The target is an HTH arsR-type domain-containing protein from Mycoplasmatota, or possibly one domain of it: MKEMKKDILKVMMHPLRIKIIQELAMKQKATTKEIRKACGDCSQATLYRHLKEMLEYDLIEVVEENNINGIIEKVYSIKTDVSKELMSKKDKMSKDDFQNIFNQFLITIMSDLRSYLEQKNAIEEIQNNIGLVSQSLFLSDEELLEMMREITKMIALRTNNEKTKERKLRKVSYIVTSSLEEK

The starting design is a 66-residue minibinder: MKVESFSDLYEAIEKFLKKNPKLAKNKDFRKFLKIFFFGFFFALSLKWKKLFYENYLEIIEKKLKK

Co-folded model of the target and the binder:
């Protein structure tokens, strides 16, 4: 079937699909079971529906199929570069489209915080494992870029850390917003 | 030529990898590239995504030289 791809950004703008992409980016590839475990509250039927649509839109692909006890287990990987797609459509996007992107990003973070609270001893350990920081700074464009250079360097230094007994999975999210005030 | 789009950035990376096959085969670098290409939440800032790549490239090159 030859058909114009529908708006890939609309397909991506669902909290479960964002979590699926995040899991696949971190693990490089993952089974349905691994994805469901990472995504928490979804039914198996709901997850399969999202995976099917993500396959149809080429967001993900099946890279392996394993036979385990007579059941075919699919292994998925990311296929589409969301950054490329988003920037190619920036000039055509409405304020509502950007608001939806902001909302979905925030919902993913809220889900991660809820998942933390569901763990054993979450409250007892919270001061060492949860950080919420918001700070206003007067920065030039050049100062902001330099600050982001340092942040991305700290992340890059740790990108290839292997999982160990001493290392916990940590999701680090940061948001920069700016005022466009007149002088 | 200036990198003005994600396509420009990714083409530059592919060209670099063709010239540097040892790096292209490195397990850590390949793992980084999947995170880099498909990291959803760098989506709005080409400058920040480019910085992430440049930082990692410097680190992995230094690591391989010892």
């Amino acid at each position: 079937m030859k058909e114009m791809k529908k708006d890939i950004l609309k397909v991506m703008m669902h909290p479960l699909r964002i979590k699926i992409i995040q899991e696949l980016a971190m693990k490089q590839k993952a089974t349905t079971k691994e994805i469901r475990k990472a995504c928490g509250d979804c039914s198996q039927a709901t997850l399969y529906r999202h995976l099917k649509e993500m396959l149809e839109y080429d967001l993900i692909e099946v890279v392996e199929e394993n036979n385990i006890n007579g059941i075919i287990e699919k292994v998925y990987s990311i296929k589409t570069d969301v950054s490329k797609e988003l920037m190619s459509k920036k000039d055509k996007m409405s304020k509502d489209d950007f608001q939806n992107i902001f909302n979905q990003f925030l919902i993913t973070i809220m889900s991660d915080l809820r998942s933390y609270l569901e763990q054993k001893n979450a409250i007892e350990e919270i001061q060492n494992n949860i950080g919420l920081v918001s700070q206003s700074l007067f920065l030039s464009d050049e100062e902001l870029l330099e600050m982001m250079r340092e942040i991305t360097k700290m992340i890059a230094l740790r990108t290839n850390n292997e999982k160990t007994k001493e290392r916990k999975l940590r999701k680090v999210s940061y948001i920069v917003t700016s005022s466009l005030e007149e002088k | 030529m200036k990198v003005e789009s994600f396509s420009d950035l990714y083409e530059a990376i592919e060209k670099f990898l063709k010239k540097n096959p040892k790096l292209a085969k490195n397990k850590d670098f390949r793992k980084f590239l999947k995170i880099f290409f498909f990291g959803f939440f760098f989506a709005l800032s080409l400058k920040w995504k480019k910085l992430f790549y440049e930082n990692y490239l410097e680190i992995i090159e230094k690591k391989l030289k010892k």

The site is largely helical. The binder's first and third helices lie near target residues I78 to M87, its third also reaches Q28 and N160, and its fourth runs along the stretch from L145 to N160. A binder loop joins the third and fourth helices. All structures and binding outcomes described here are computed, and none is measured.

The first variant is K31R/F41L. K31, in the third helix, rests on target Q28, and F41, in the loop, on target I18. The variant comes out far ahead in the prediction and becomes the best design so far. R31 keeps Q28 and adds a salt bridge to E162, while L41 lies against M12, M13 and L86 and hydrogen-bonds to K90 through its backbone. Arginine's reach and leucine's fit among hydrophobic residues may both help.

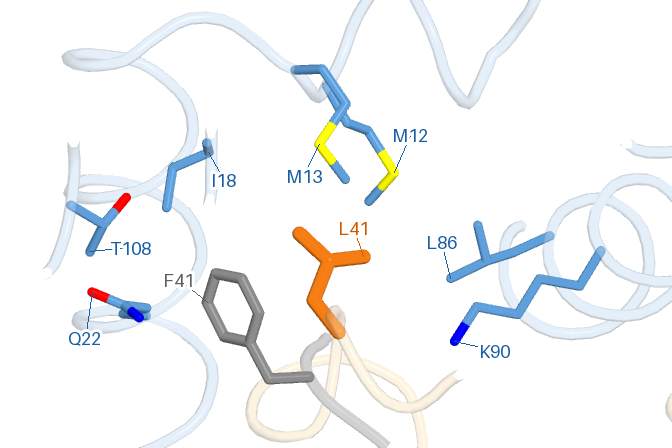
F41L near target M12, M13, L86 and K90, with the old side chain gray, the new one orange and target residues blue. These views use one predicted model apiece and draw its polar contacts as dashes; the text follows the consensus of the predictions, so the two can differ.

Next is F38Y/F40W/Y56L. F38 covers target I78, V82, S83 and L86, F40 grazes K90 and Y174, and Y56 contacts T159 and hydrogen-bonds to N160. The prediction puts this variant far behind, with no reliable placement of the binder. Added bulk at 38 and 40 could crowd the interface, and leucine cannot make tyrosine's hydrogen bond.

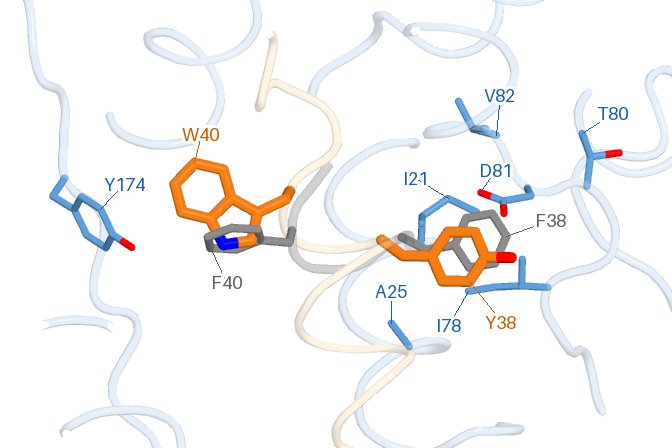
F38Y and F40W near target I78, V82 and Y174.

R31E/K34I/Y56L replaces Y56 again, along with the arginine paired with target E162 and a lysine that touches Q28 and hydrogen-bonds to S77. It falls far behind in the prediction, and its position is uncertain. Glutamate may repel E162, and neither hydrophobic replacement offers a side-chain hydrogen bond.

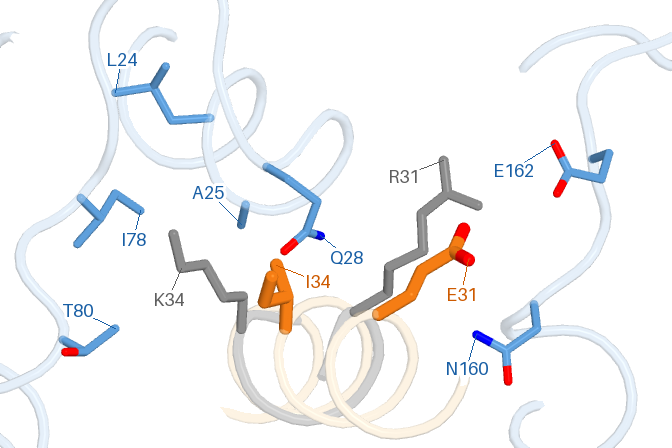
R31E and K34I, laid onto the earlier pose, near target Q28 and E162.

In S5K/W48D, the old serine only brushes target D91, whereas the tryptophan, in the fourth helix, sits against L144, M148 and V176. The predicted result is far behind, without a dependable binding mode. The likelier cause is the exchange of a broad ring for a small charged group on a hydrophobic patch.

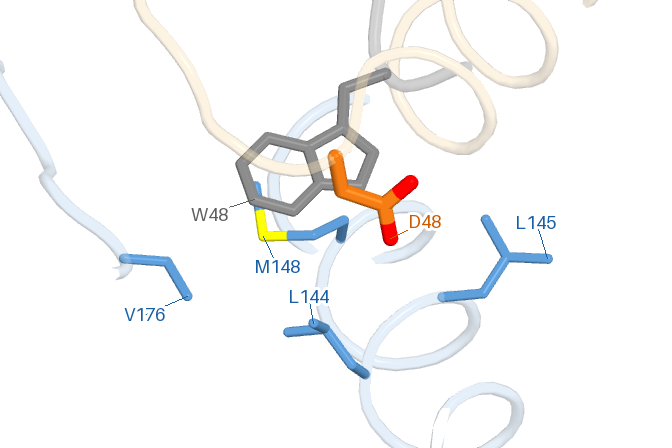
W48D, laid onto the earlier pose, near target L144, M148 and V176.

L41I/F42L/L44H concerns the loop, where L41 meets target M12, M13 and L86, F42 meets M13, I18, Q104 and F105, and L44 meets M93, F98, I101 and F102. This variant comes out far behind, and the prediction settles on no clear arrangement. Altered branching, a lost ring and a polar histidine could each disturb these mostly nonpolar contacts.

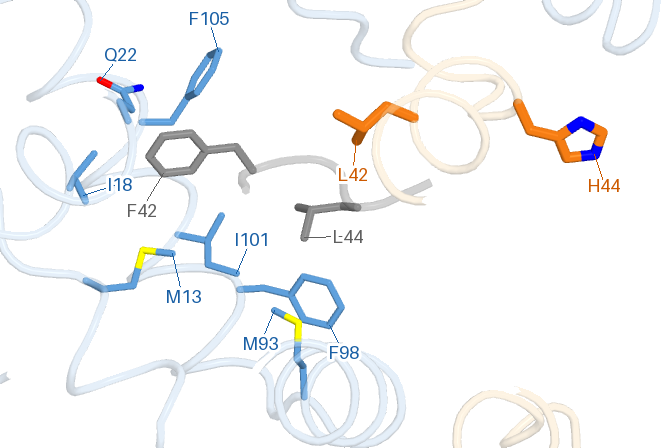
F42L and L44H, laid onto the earlier pose, near target M13, I18, F98 and I101.

I35Q/G39A changes two third-helix residues that lightly touch target A25, with I35 also close to T159. The pair lands far behind in the prediction. Q35 now rests on A25 and M26, and A39 still only skims A25, so the contacts do not explain the loss.

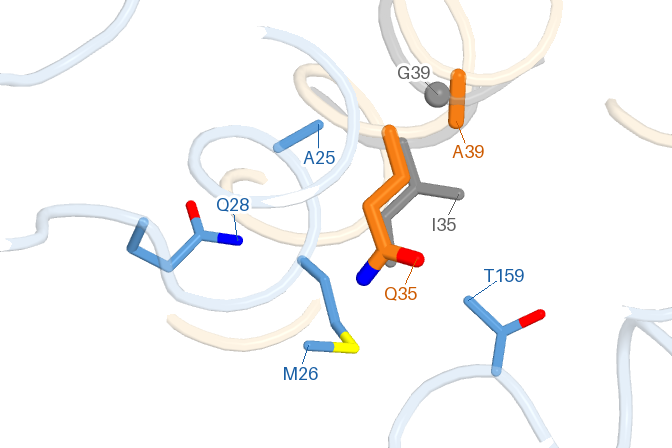
I35Q and G39A near target A25 and M26.

K34S/F52N shortens the lysine beside target Q28 and S77 and replaces a phenylalanine lying on T152, I155 and A156. Far behind is again the prediction, with no trustworthy complex. Serine may not reach the lysine's partners, and asparagine probably covers the target helix poorly.

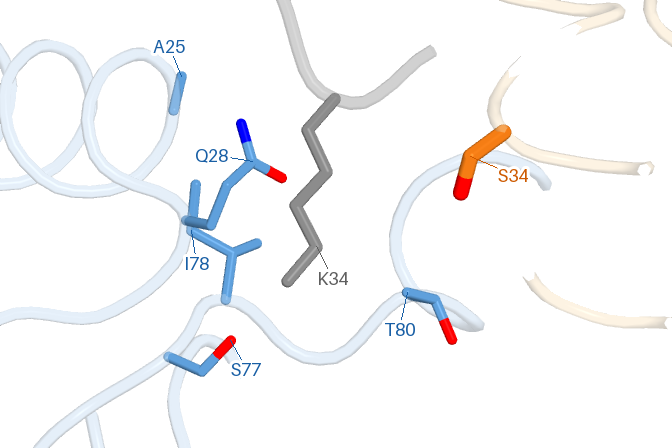
K34S, laid onto the earlier pose, near target Q28 and S77.

F38R/W48L replaces the ring over target I78, V82 and L86 and the ring against L144, M148 and V176. The binder comes out far behind in the prediction and cannot be placed with confidence. Arginine brings charge to a mostly nonpolar surface, while leucine, though hydrophobic, may be too small to stand in for tryptophan.

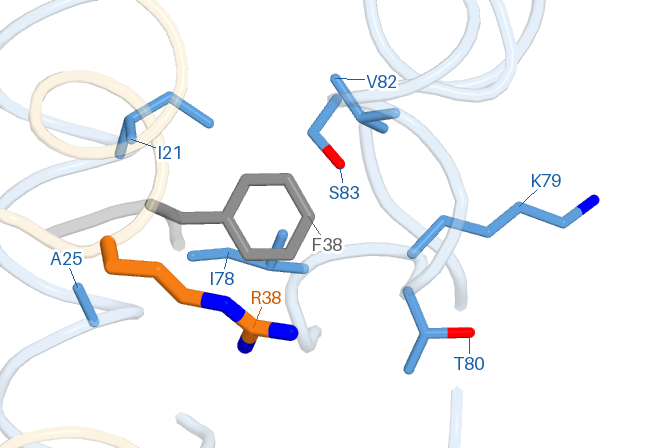
F38R near target I78, V82 and S83.

L44D/Y56E introduces acids in place of the leucine among target M93, F98, I101 and F102 and the tyrosine bonded to N160. The prediction leaves it far behind, with the docking unresolved. Burying aspartate in that hydrophobic cluster would be costly, although losing Y56 may also contribute.

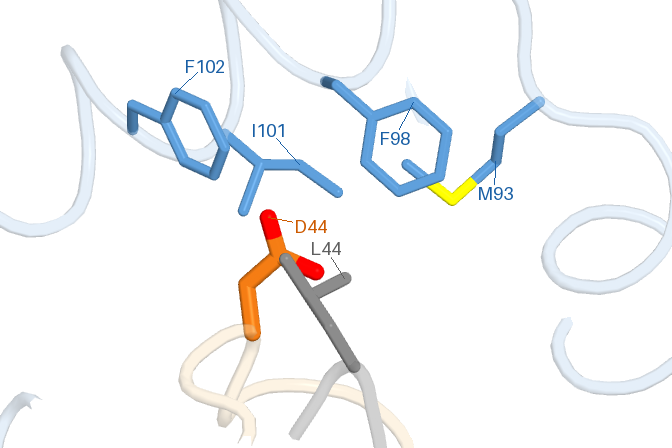
L44D, laid onto the earlier pose, near target M93, F98, I101 and F102.

L17K/A43S/F52Y spans three regions. L17, in the first helix, has no lasting target contact, A43 bonds through its backbone to target K90, and F52 covers T152, I155 and A156. The variant comes out ahead in the prediction, and all three edits are carried forward. K17 stays clear of the target and S43 keeps the backbone bond, while Y52 preserves the ring's contacts and adds a hydrogen bond to T159. That bond is a plausible source of the gain, but it is not tested alone.

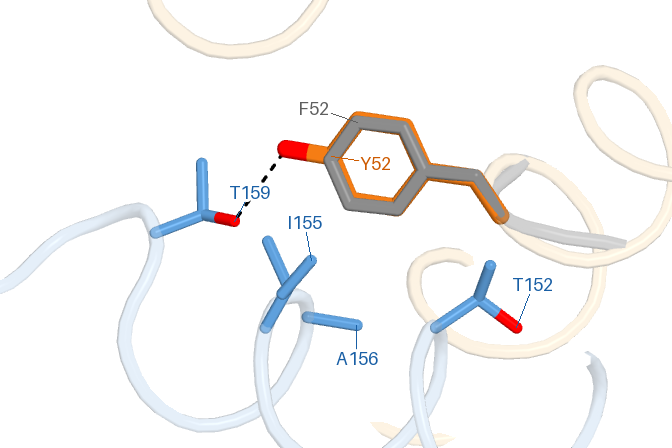
F52Y near target T152, I155, A156 and T159.

Y10M/Y52L replaces that new tyrosine and another, in the first helix, that lies across target S83, K84 and M87. It trails far behind in the prediction. Both new residues keep the same neighbours, but the bond to T159 disappears, as do binder E11's salt bridge to K84 and binder Y56's contact with T159. Hydrophobic contact alone seems insufficient at one or both positions.

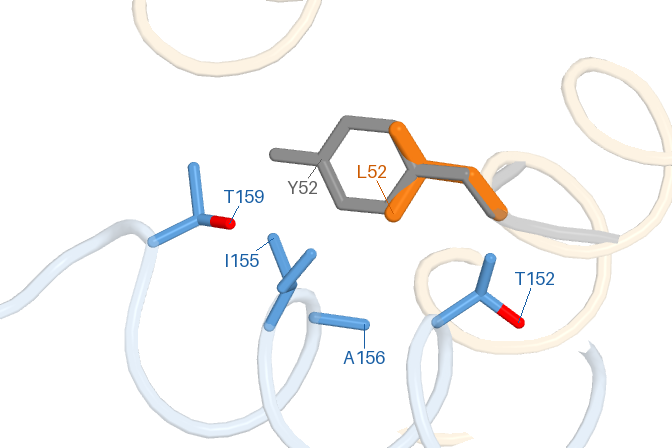
Y52L near target T152, I155, A156 and T159.

F38V/F40N removes two rings. F38 by now touches target M12, I78, T80, V82, S83 and L86, while F40 only grazes K90 and Y174. In the prediction this variant moves ahead, becoming the best design so far. V38 retains I78, V82 and S83, and N40 remains marginal. Binder K34 gains I78 and L41 gains I18, although R31's salt bridge and K34's hydrogen bonds are lost. A compact nonpolar residue at 38 may let its neighbours settle closer, but N40 could share the credit.

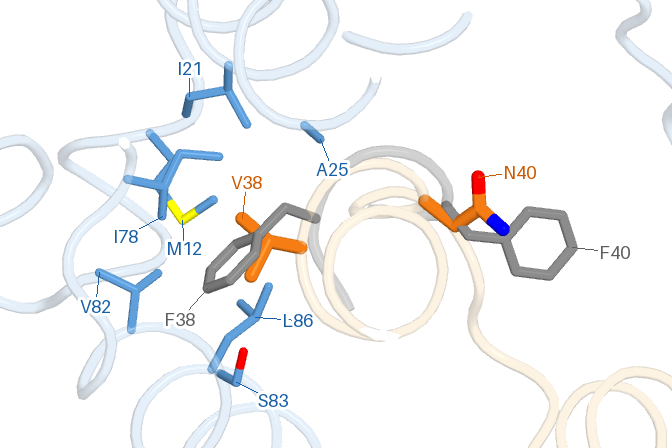
F38V and F40N near target I78, V82 and S83.

Y10F/F37Y removes a hydroxyl from the ring on target S83, K84 and M87, and adds one to the ring on S83 and M87. Predicted binding drops far behind. Y37 keeps its partners, but F10 loses S83, and the salt bridge from binder E11 to K84 goes, with a few contacts gained and lost elsewhere. As with methionine at 10, losing the tyrosine may unsettle the first helix, though both variants carry a second edit.

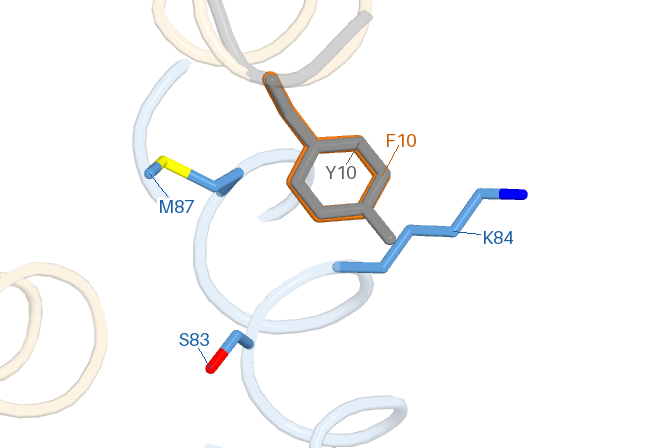
Y10F near target S83, K84 and M87.

F42P/K49E alters the loop phenylalanine on target M13, I18, Q104 and F105, and a fourth-helix lysine resting on M87. It comes out far behind in the prediction. P42 makes no consistent target contact, E49 hydrogen-bonds to Q135, and the third helix loses contacts with A25, M26 and V82. Proline probably both vacates the ring's site and constrains the loop.

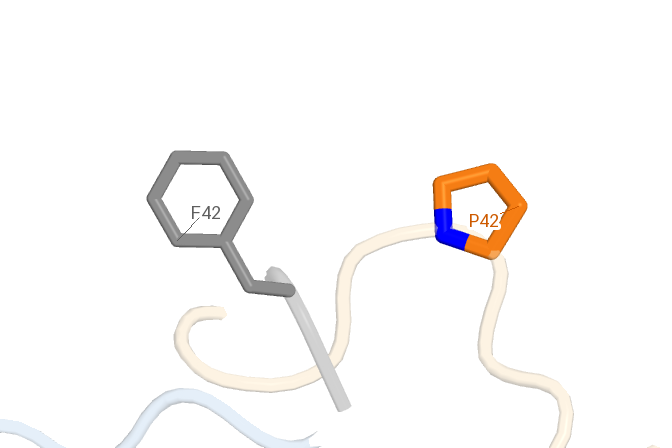
F42P, with the old binder laid onto the new pose and no target residue close enough to be drawn.

D28E/V38E lengthens an aspartate that touches target N160 and bonds to it through the backbone, and replaces the valine on I78, V82 and S83. The prediction places it far behind. E28 still touches N160 but loses the bond, E38 lies against M26 instead of valine's partners, and binder L41 loses M13. A charge at 38 appears poorly suited to that patch, consistent with the arginine variant.

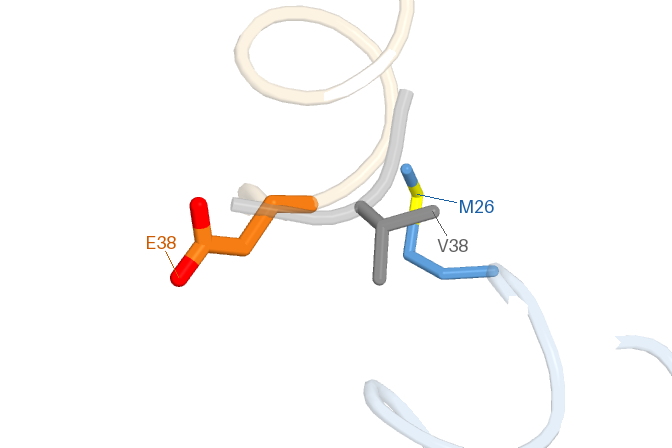
V38E near target M26, with the old binder laid onto the new pose.

The best design overall carries L17K/K31R/F38V/F40N/F41L/A43S/F52Y, and comes out far ahead of the start in the prediction, with a confidently modelled interface: MKVESFSDLYEAIEKFKKKNPKLAKNKDFRRFLKIFFVGNLFSLSLKWKKLYYENYLEIIEKKLKK

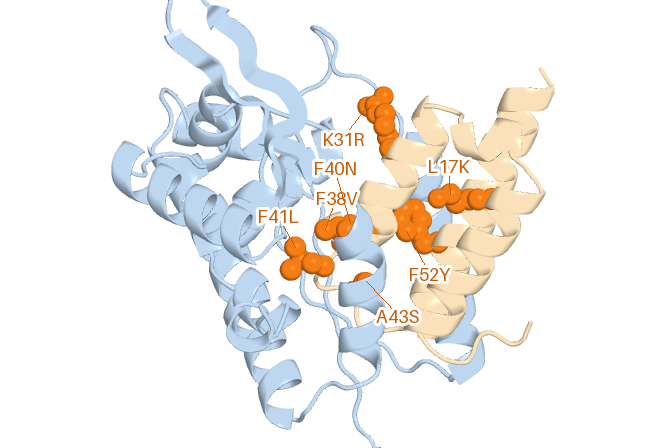
The final complex, with the target pale blue, the binder pale orange and side chains that differ from the start as orange spheres.

Against this target, the predictions favor a hydrophobic binder loop, with leucine at 41 against target M12, M13 and I18, phenylalanine at 42 reaching F105, and leucine at 44 beside F98, I101 and F102. On the fourth helix they favor tryptophan at 48 for the patch around M148, and tyrosines at 52 and 56, which combine ring contact with hydrogen bonds to T159 and N160. Position 38 appears best served by a compact nonpolar side chain, and Y10 and F37 together cover S83 and M87. Polar contacts from binder S7 to D91, E11 to K84, D28 to N160, S43 to K90 and N55 to T152 complete the modelled interface.

The predictions argue against charge at 38, 44 or 48, proline at 42, and smaller replacements for the rings at 10, 42, 48, 52 and 56. Since every variant combines edits, these preferences are inferences rather than isolated effects.